Biochemist: The target is YjcF, a putative N-acetyltransferase from Planctomycetia, possibly just one domain of it. Its sequence is: MEFVTIQWCTPLYQEALDLRHEVLRKPLGISFSPEDLDAEHSDRHFGVTVDGVLVATLSARPLDGGAVKFRQMAVAPEHQNKGIGAFLMRNAEELLGDSGVRSFRLHAREEATGFYEKLGYQNVDAPFVEVGIPHQAMQKHVGA

The binder is a nanobody, numbered sequentially rather than by an antibody scheme, and starts as: EVQLVESGGGLVQAGGSLRLSCVASGIDLSMDPMAWYRQPPGNERDWVATIYGSITDYADSVKGRFTVSRDNAKNTLYLQMNSLEPEDTATYYCWDLDNFIWGQGTLVTVSS

Predicted starting complex, target first:
């Protein structure tokens, strides 16, 4: 399996959008809006390929103060529970850390908080509901 | 620099209403999920309501009584609180759920 960077508005980016739709949006009956996609032009996009096929994707949005928010983590169902999500997260954190990022933030669905805790993320404040789904804000700081 | 400033708190009798405001600077509220949280005296901070785009969500304890809204032209988040009860007494905070920025809070006291 290979960690890859994904350029915005390329064929590989379209594969990432399709994967997000199948894993994140289609089960909820929602789809991307054009405004949502336009907002992603300055985000960093990452993925994992197996035999040239994109099987996982993740985006990072720059925040104020040099932090990033990880968004849109999706792993193809047939590749779940095989460490691909952790591989993707670790490589993305390393690459962003090499460019100076020291603070990583995300909104975890309730069932996924254990996954991020094993990667060193900690809860921030009380759980909340976002778009009808319970979430937990989490963050990880990487020391100098 | 991102800054959130809450206002509109005060003393109100049970059954009354208040409207809280949260003015943002350095950030466009229309793009972020925003929330109201509250901290009752001597208790942990609890979630009250979330707004993200046009979708709103509420804690069960406030459904039907509180309404979160925003005015994008004024870059301001609102919490309309009706039918207030003594249990609603708390310091209320607005919070940018992406940037992990919250204001200093505004105190609401509901007397019987």
């Amino acid at each position: 399996m290979e960690f890859v960077t994904i350029q915005w508005c390329t064929p590989l980016y379209q594969e990432a959008l399709d994967l997000r739709h199948e894993v994140l949006r289609k089960p909820l009956g929602i789809s991307f809006s054009p405004e949502d996609l336009d907002a992603e032009h300055s985000d960093r996009h990452f993925g994992v390929t197996v035999d040239g096929v994109l099987v996982a994707t993740l985006s990072a949005r720059p925040l104020d103060g040099g932090a990033v928010k990880f968004r849109q983590m999706a792993v193809a169902p047939e590749h779940q529970n095989k460490g691909i999500g952790a591989f993707l997260m670790r490589n993305a954190e390393e690459l962003l850390g090499d460019s100076g990022v020291r603070s990583f933030r995300l909104h975890a669905r309730e069932e996924a908080t254990g996954f991020y805790e094993k990667l060193g993320y900690q809860n921030v404040d009380a759980p909340f509901v976002e778009v009808g789904i319970p979430h937990q804000a989490m963050q990880k700081h990487v020391g100098a | 620099e991102v800054q959130l400033v809450e206002s509109g708190g005060g003393l109100v009798q049970a059954g009354g209403s208040l409207r809280l405001s949260c003015v943002a600077s350095g950030i466009d509220l229309s793009m972020d999920p925003m929330a109201w949280y509250r901290q009752p005296p001597g208790n942990e901070r609890d979630w009250v309501a979330t707004i993200y785009g046009s979708i709103t969500d509420y804690a069960d304890s406030v459904k039907g009584r509180f309404t979160v809204s925003r005015d994008n032209a004024k870059n301001t988040l609102y919490l309309q609180m009706n039918s207030l009860e003594p249990e609603d007494t708390a310091t209320y905070y607005c919070w940018d759920l992406d940037n992990f920025i919250w204001g200093q809070g505004t105190l609401v006291t509901v007397s019987s």

Where does it sit?

Structural biologist: Mainly on target strands carrying K69, R105 and H107, and along the target's V124 to G132 stretch. All structures and effects on binding here are computed, not measured.

Biochemist: What does L97A in the binder's CDR3 do?

Structural biologist: It is predicted to destabilize the complex greatly. L97 rests against target F128, and its backbone hydrogen-bonds to target H107. The mutant has no reliable pose, but alanine is probably too short to cover that aromatic ring.

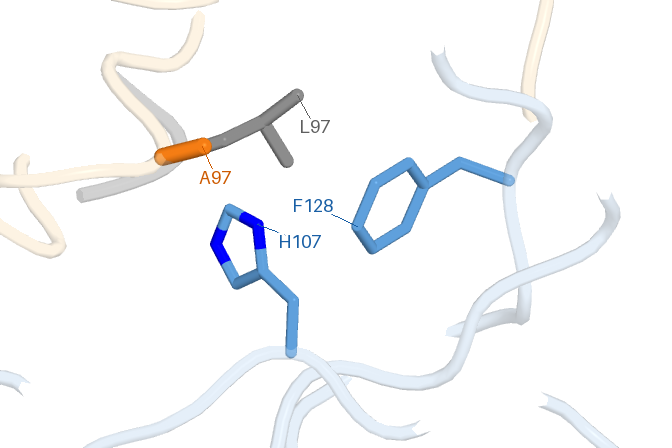
L97A overlaid on the earlier pose, with the old side chain gray, the new one orange, and target H107 and F128 blue. Dashes in these pictures mark polar contacts in a single prediction; the discussion ignores those that don't recur across predictions.

Biochemist: What about Y52K and D57R in CDR2, with D98L in CDR3?

Structural biologist: Strong destabilization is predicted. Originally, Y52 lies against target E130, D57 hydrogen-bonds to the target backbone at V131 and G132, and D98 forms a salt bridge with target K69. Losing both carboxylates may be costly, but the mutant cannot be placed confidently and no mutation can be singled out.

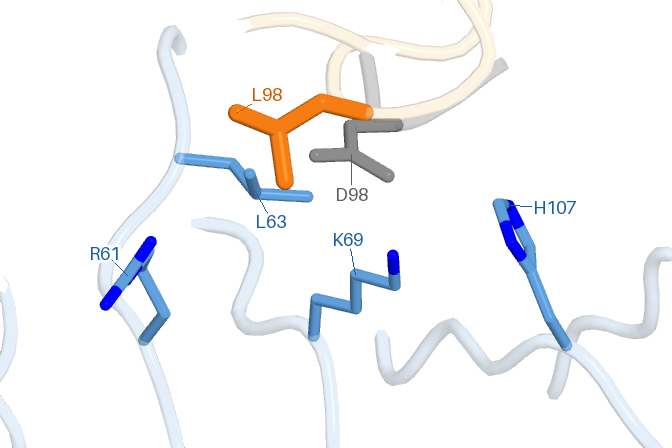
D98L overlaid on the earlier pose, near target R61, L63, K69 and H107.

Biochemist: And P33A in CDR1, with T50F and Y52I in CDR2?

Structural biologist: Together they are expected to destabilize the complex severely. P33 only grazes the target, while T50 hydrogen-bonds to the backbone of target V129. Phenylalanine removes that hydroxyl and adds bulk, though with three mutations and no dependable pose, the cause stays open.

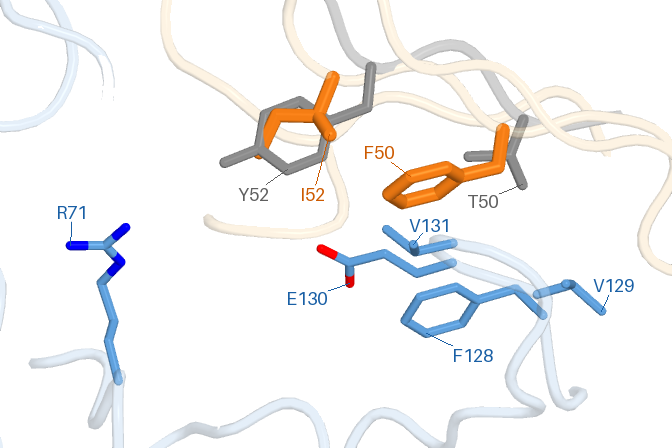
T50F and Y52I beside target R71 and F128 to V131.

Biochemist: How does D98P fare alone?

Structural biologist: The prediction is a large loss of stability, with no trustworthy pose. Proline cannot pair with target K69, and it may also distort CDR3.

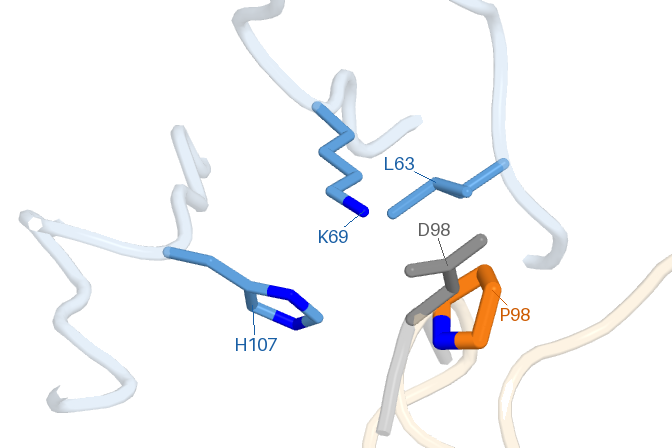
D98P overlaid on the earlier pose, near target L63, K69 and H107.

Biochemist: And D98Y?

Structural biologist: It too is predicted to destabilize the complex sharply, leaving the placement uncertain. Tyrosine lacks proline's backbone restriction, so the missing charge opposite target K69 is a plausible common cause. The starting sequence remains the working design.

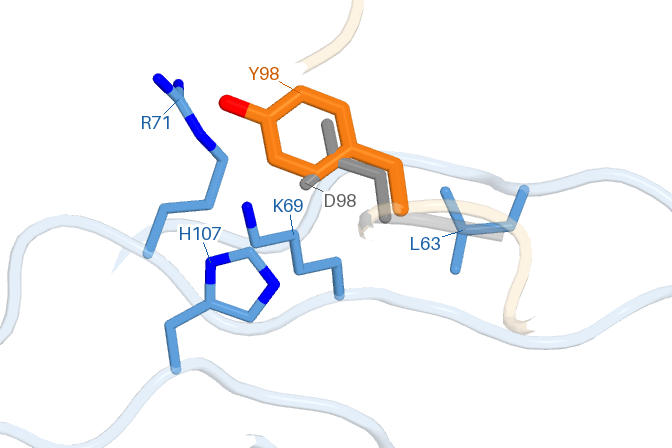
D98Y overlaid on the earlier pose, near target L63, K69, R71 and H107.

Biochemist: What happens with W95K in CDR3?

Structural biologist: It is predicted to stabilize the complex and becomes the working design. Tryptophan lies against target V124 and D125, whereas lysine forms a salt bridge with D125. Matching that acid apparently outweighs losing the contacts of binder Y37 with target D125 and A126. Binder F100 also gains contact with target K69 and H107.

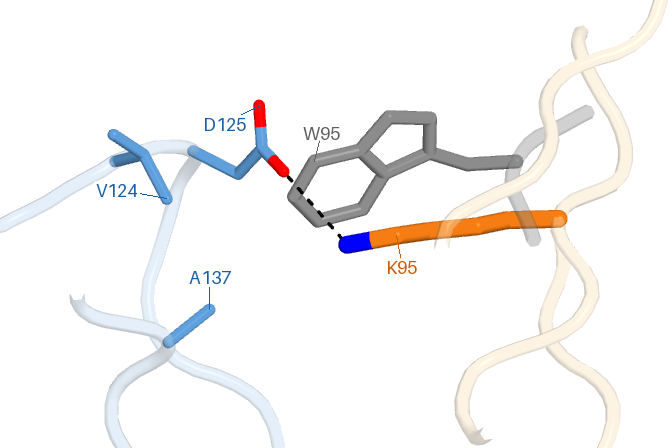
W95K beside target V124, D125 and A137.

Biochemist: On that background, what does D57Q do?

Structural biologist: The modelled complex is heavily destabilized, and no convincing pose emerges. Aspartate's compact, charged side chain is well suited to accepting backbone hydrogen bonds at target V131 and G132. The longer, neutral glutamine presumably fits that loop poorly.

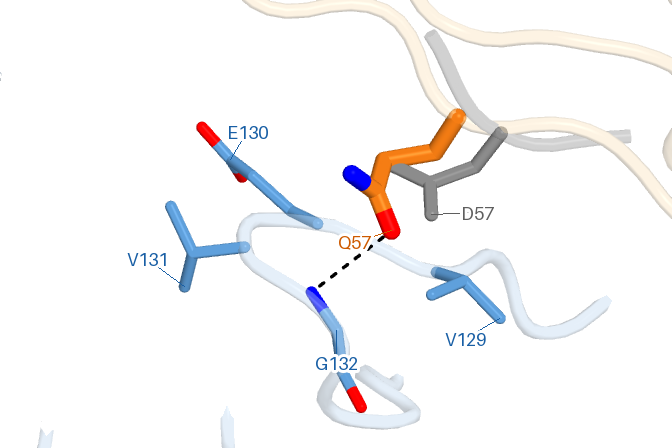
D57Q beside target V129 to G132.

Biochemist: How about M31L in CDR1, with N99E and F100L in CDR3?

Structural biologist: This set is predicted to stabilize the complex, and all three enter the working design. Where N99 only brushes the target, E99 lies against target L63 and D64, hydrogen-bonds to the D64 backbone, and bonds to target R105 through its own backbone. L100 keeps phenylalanine's contact with R105 but loses target K69 and H107, and L31 makes no lasting contact. Elsewhere, binder V2 meets D64, while binder Y37 and Y52 gain hydrogen bonds to target A126 and R71, respectively. The credit belongs to the combination.

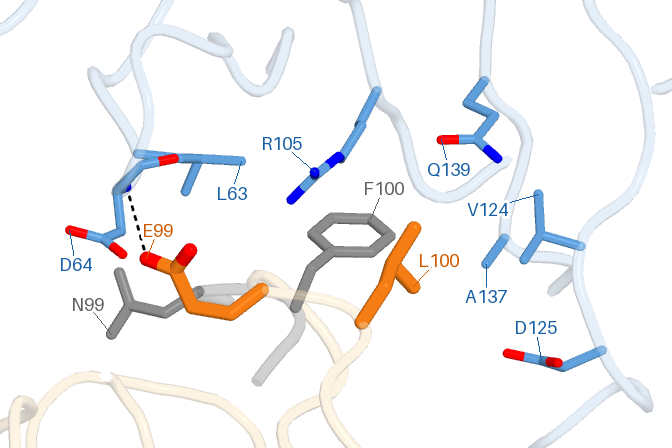
N99E and F100L among target L63, D64, R105 and V124.

Biochemist: What comes of T50I, Y52N and L97E together?

Structural biologist: They are computed to destabilize the complex substantially. I50 touches target F128 but loses threonine's bond to target V129, and N52 trades a hydrogen bond with target R71 for one with target E130. E97 keeps leucine's contacts but puts a charge against the F128 ring. Any of these could contribute.

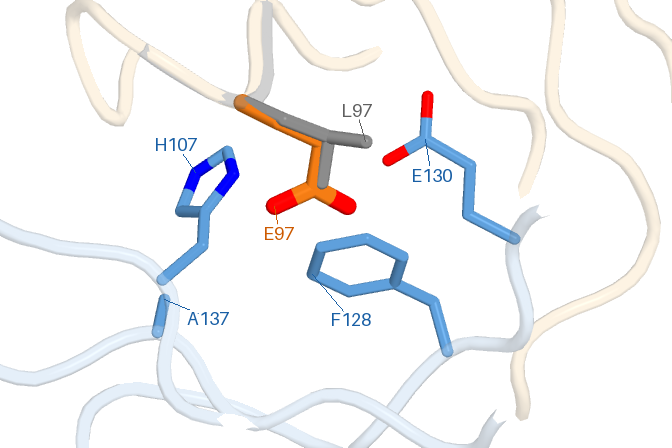
L97E beside target H107, F128, E130 and A137.

Biochemist: And K95F?

Structural biologist: Predicted stability falls steeply. The salt bridge to target D125 disappears, and phenylalanine scarcely reaches that residue, suggesting that this spot rewards positive charge over hydrophobic bulk.

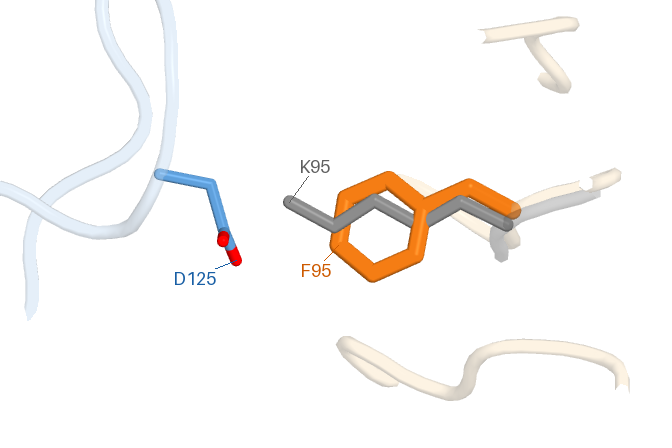
K95F beside target D125.

Biochemist: What does Y52R do?

Structural biologist: It is predicted to destabilize the complex, so tyrosine stays. Arginine gains a salt bridge with target E130 but replaces the hydrogen bond to target R71 with a close approach of two positive charges. That repulsion may outweigh the gain.

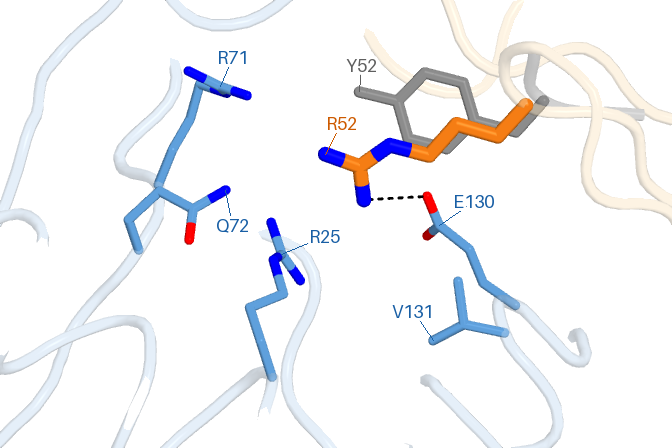
Y52R among target R25, R71, Q72, E130 and V131.

Biochemist: And P33S?

Structural biologist: Stabilization is predicted, and S33 joins the working design. Proline simply leans on target E130, while serine hydrogen-bonds to it, so a small donor seems to suit this acid. Binder E99 also gains a salt bridge with target R105, although binder Y52 loses its contact with E130.

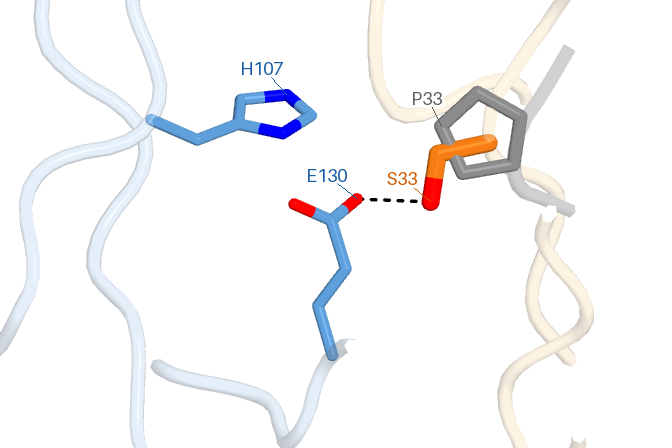
P33S beside target H107 and E130.

Biochemist: What is the effect of L97K?

Structural biologist: It is expected to destabilize the complex greatly. Lysine retains leucine's contacts with target H107 and F128 and even adds a salt bridge to target E130, so the contacts don't explain the result. Partly burying a charge may be the hidden cost.

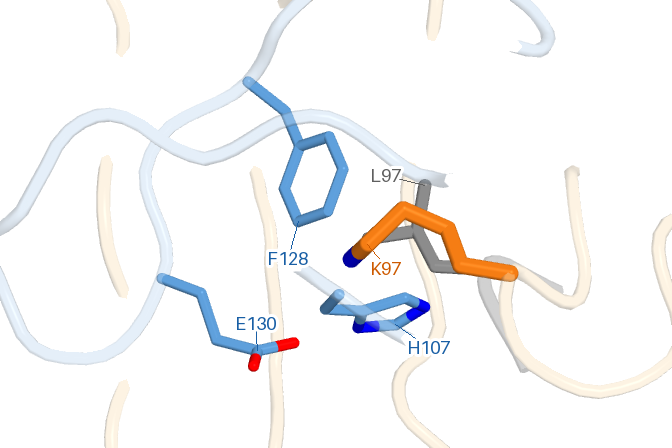
L97K beside target H107, F128 and E130.

Biochemist: What about K95W, restoring the original residue?

Structural biologist: The reversal strongly destabilizes the predicted complex. Tryptophan still touches target D125 but cannot form lysine's salt bridge, which again points to the charge pair.

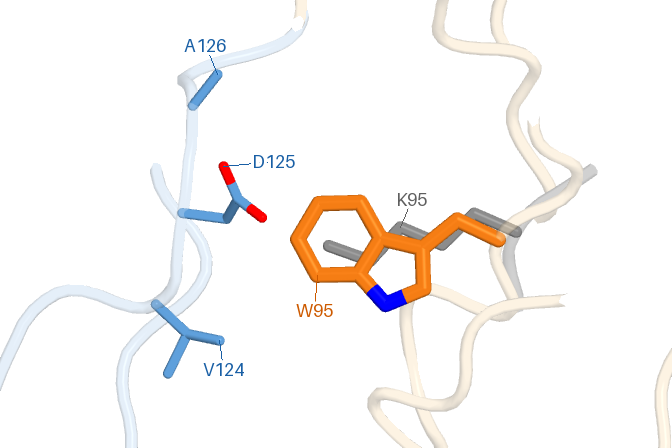
K95W beside target V124, D125 and A126.

Biochemist: And D57E?

Structural biologist: That is predicted to destabilize the complex. Glutamate keeps the backbone bond to target G132 but loses both the bond and the packing at target V131. With charge unchanged, the extra length is the likely problem.

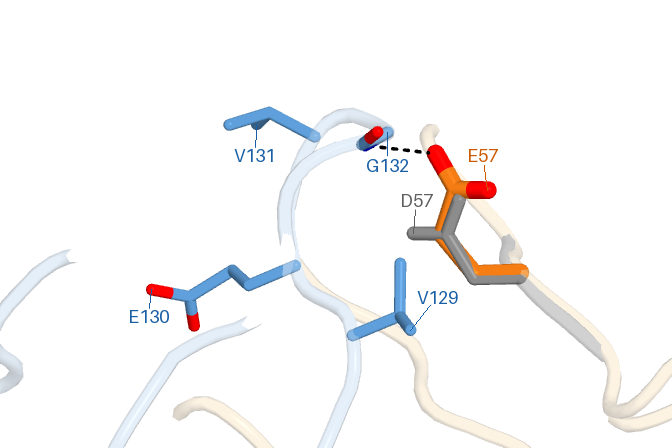
D57E beside target V129 to G132.

Biochemist: How does S54T in CDR2 fare?

Structural biologist: Predicted stability is essentially unchanged, and the working design keeps serine. Neither residue makes a persistent contact with the target.

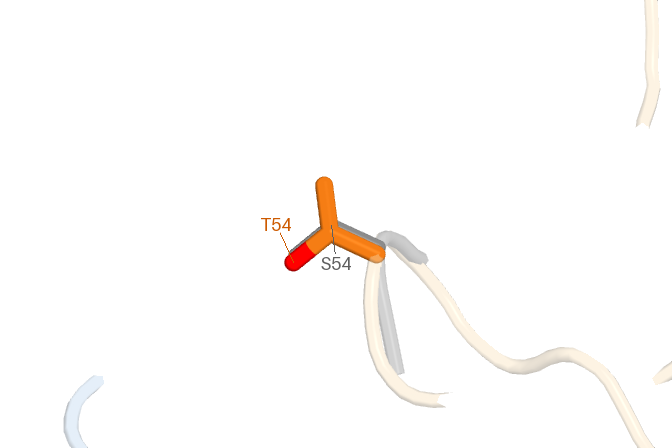
S54T, with no target residue close enough to be drawn.

Biochemist: And Y52E?

Structural biologist: It comes out about neutral in the predictions and is not adopted. Glutamate gives up the hydrogen bond to target R71 and lies against target E130, so that bond appears dispensable.

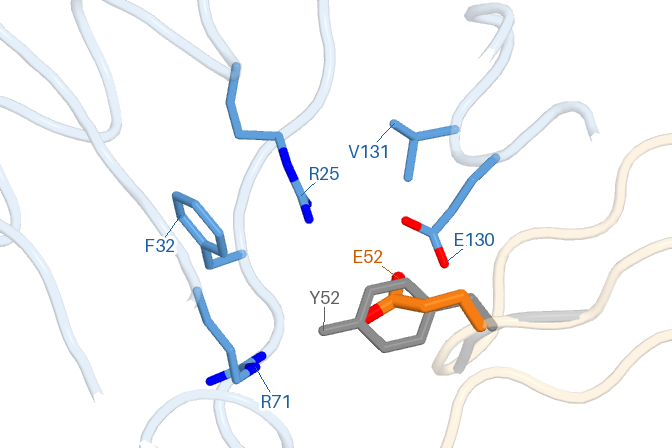
Y52E among target R25, F32, R71, E130 and V131.

Biochemist: Which design is best overall?

Structural biologist: The one carrying M31L, P33S, W95K, N99E and F100L. Its complex is predicted to be far more stable than the starting one, with a confidently modelled interface. Its sequence is: EVQLVESGGGLVQAGGSLRLSCVASGIDLSLDSMAWYRQPPGNERDWVATIYGSITDYADSVKGRFTVSRDNAKNTLYLQMNSLEPEDTATYYCKDLDELIWGQGTLVTVSS

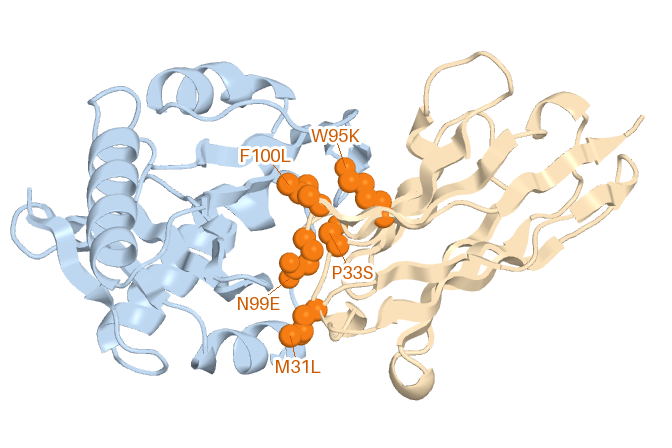
The whole final complex, with the target pale blue, the binder pale orange, and side chains that differ from the start as orange spheres.

Biochemist: So what does this target want from a binder?

Structural biologist: The predictions favor lysine at binder position 95 for target D125, leucine at 97 against target F128, aspartate at 98 for target K69, and aspartate at 57 for the target backbone at V131 and G132. Serine at 33 suits target E130. Binder E99 and L100, both against target R105, are favored as part of a set with L31. Binder T50 bonds to the target backbone and seems worth keeping, though its role is never isolated.

The predictions argue against aromatics at 95, alanine or lysine at 97, proline or tyrosine at 98, and longer side chains at 57. Position 52 tolerates glutamate but disfavors arginine. An added salt bridge appears insufficient when it puts a charge against target F128 or a like charge beside target R71.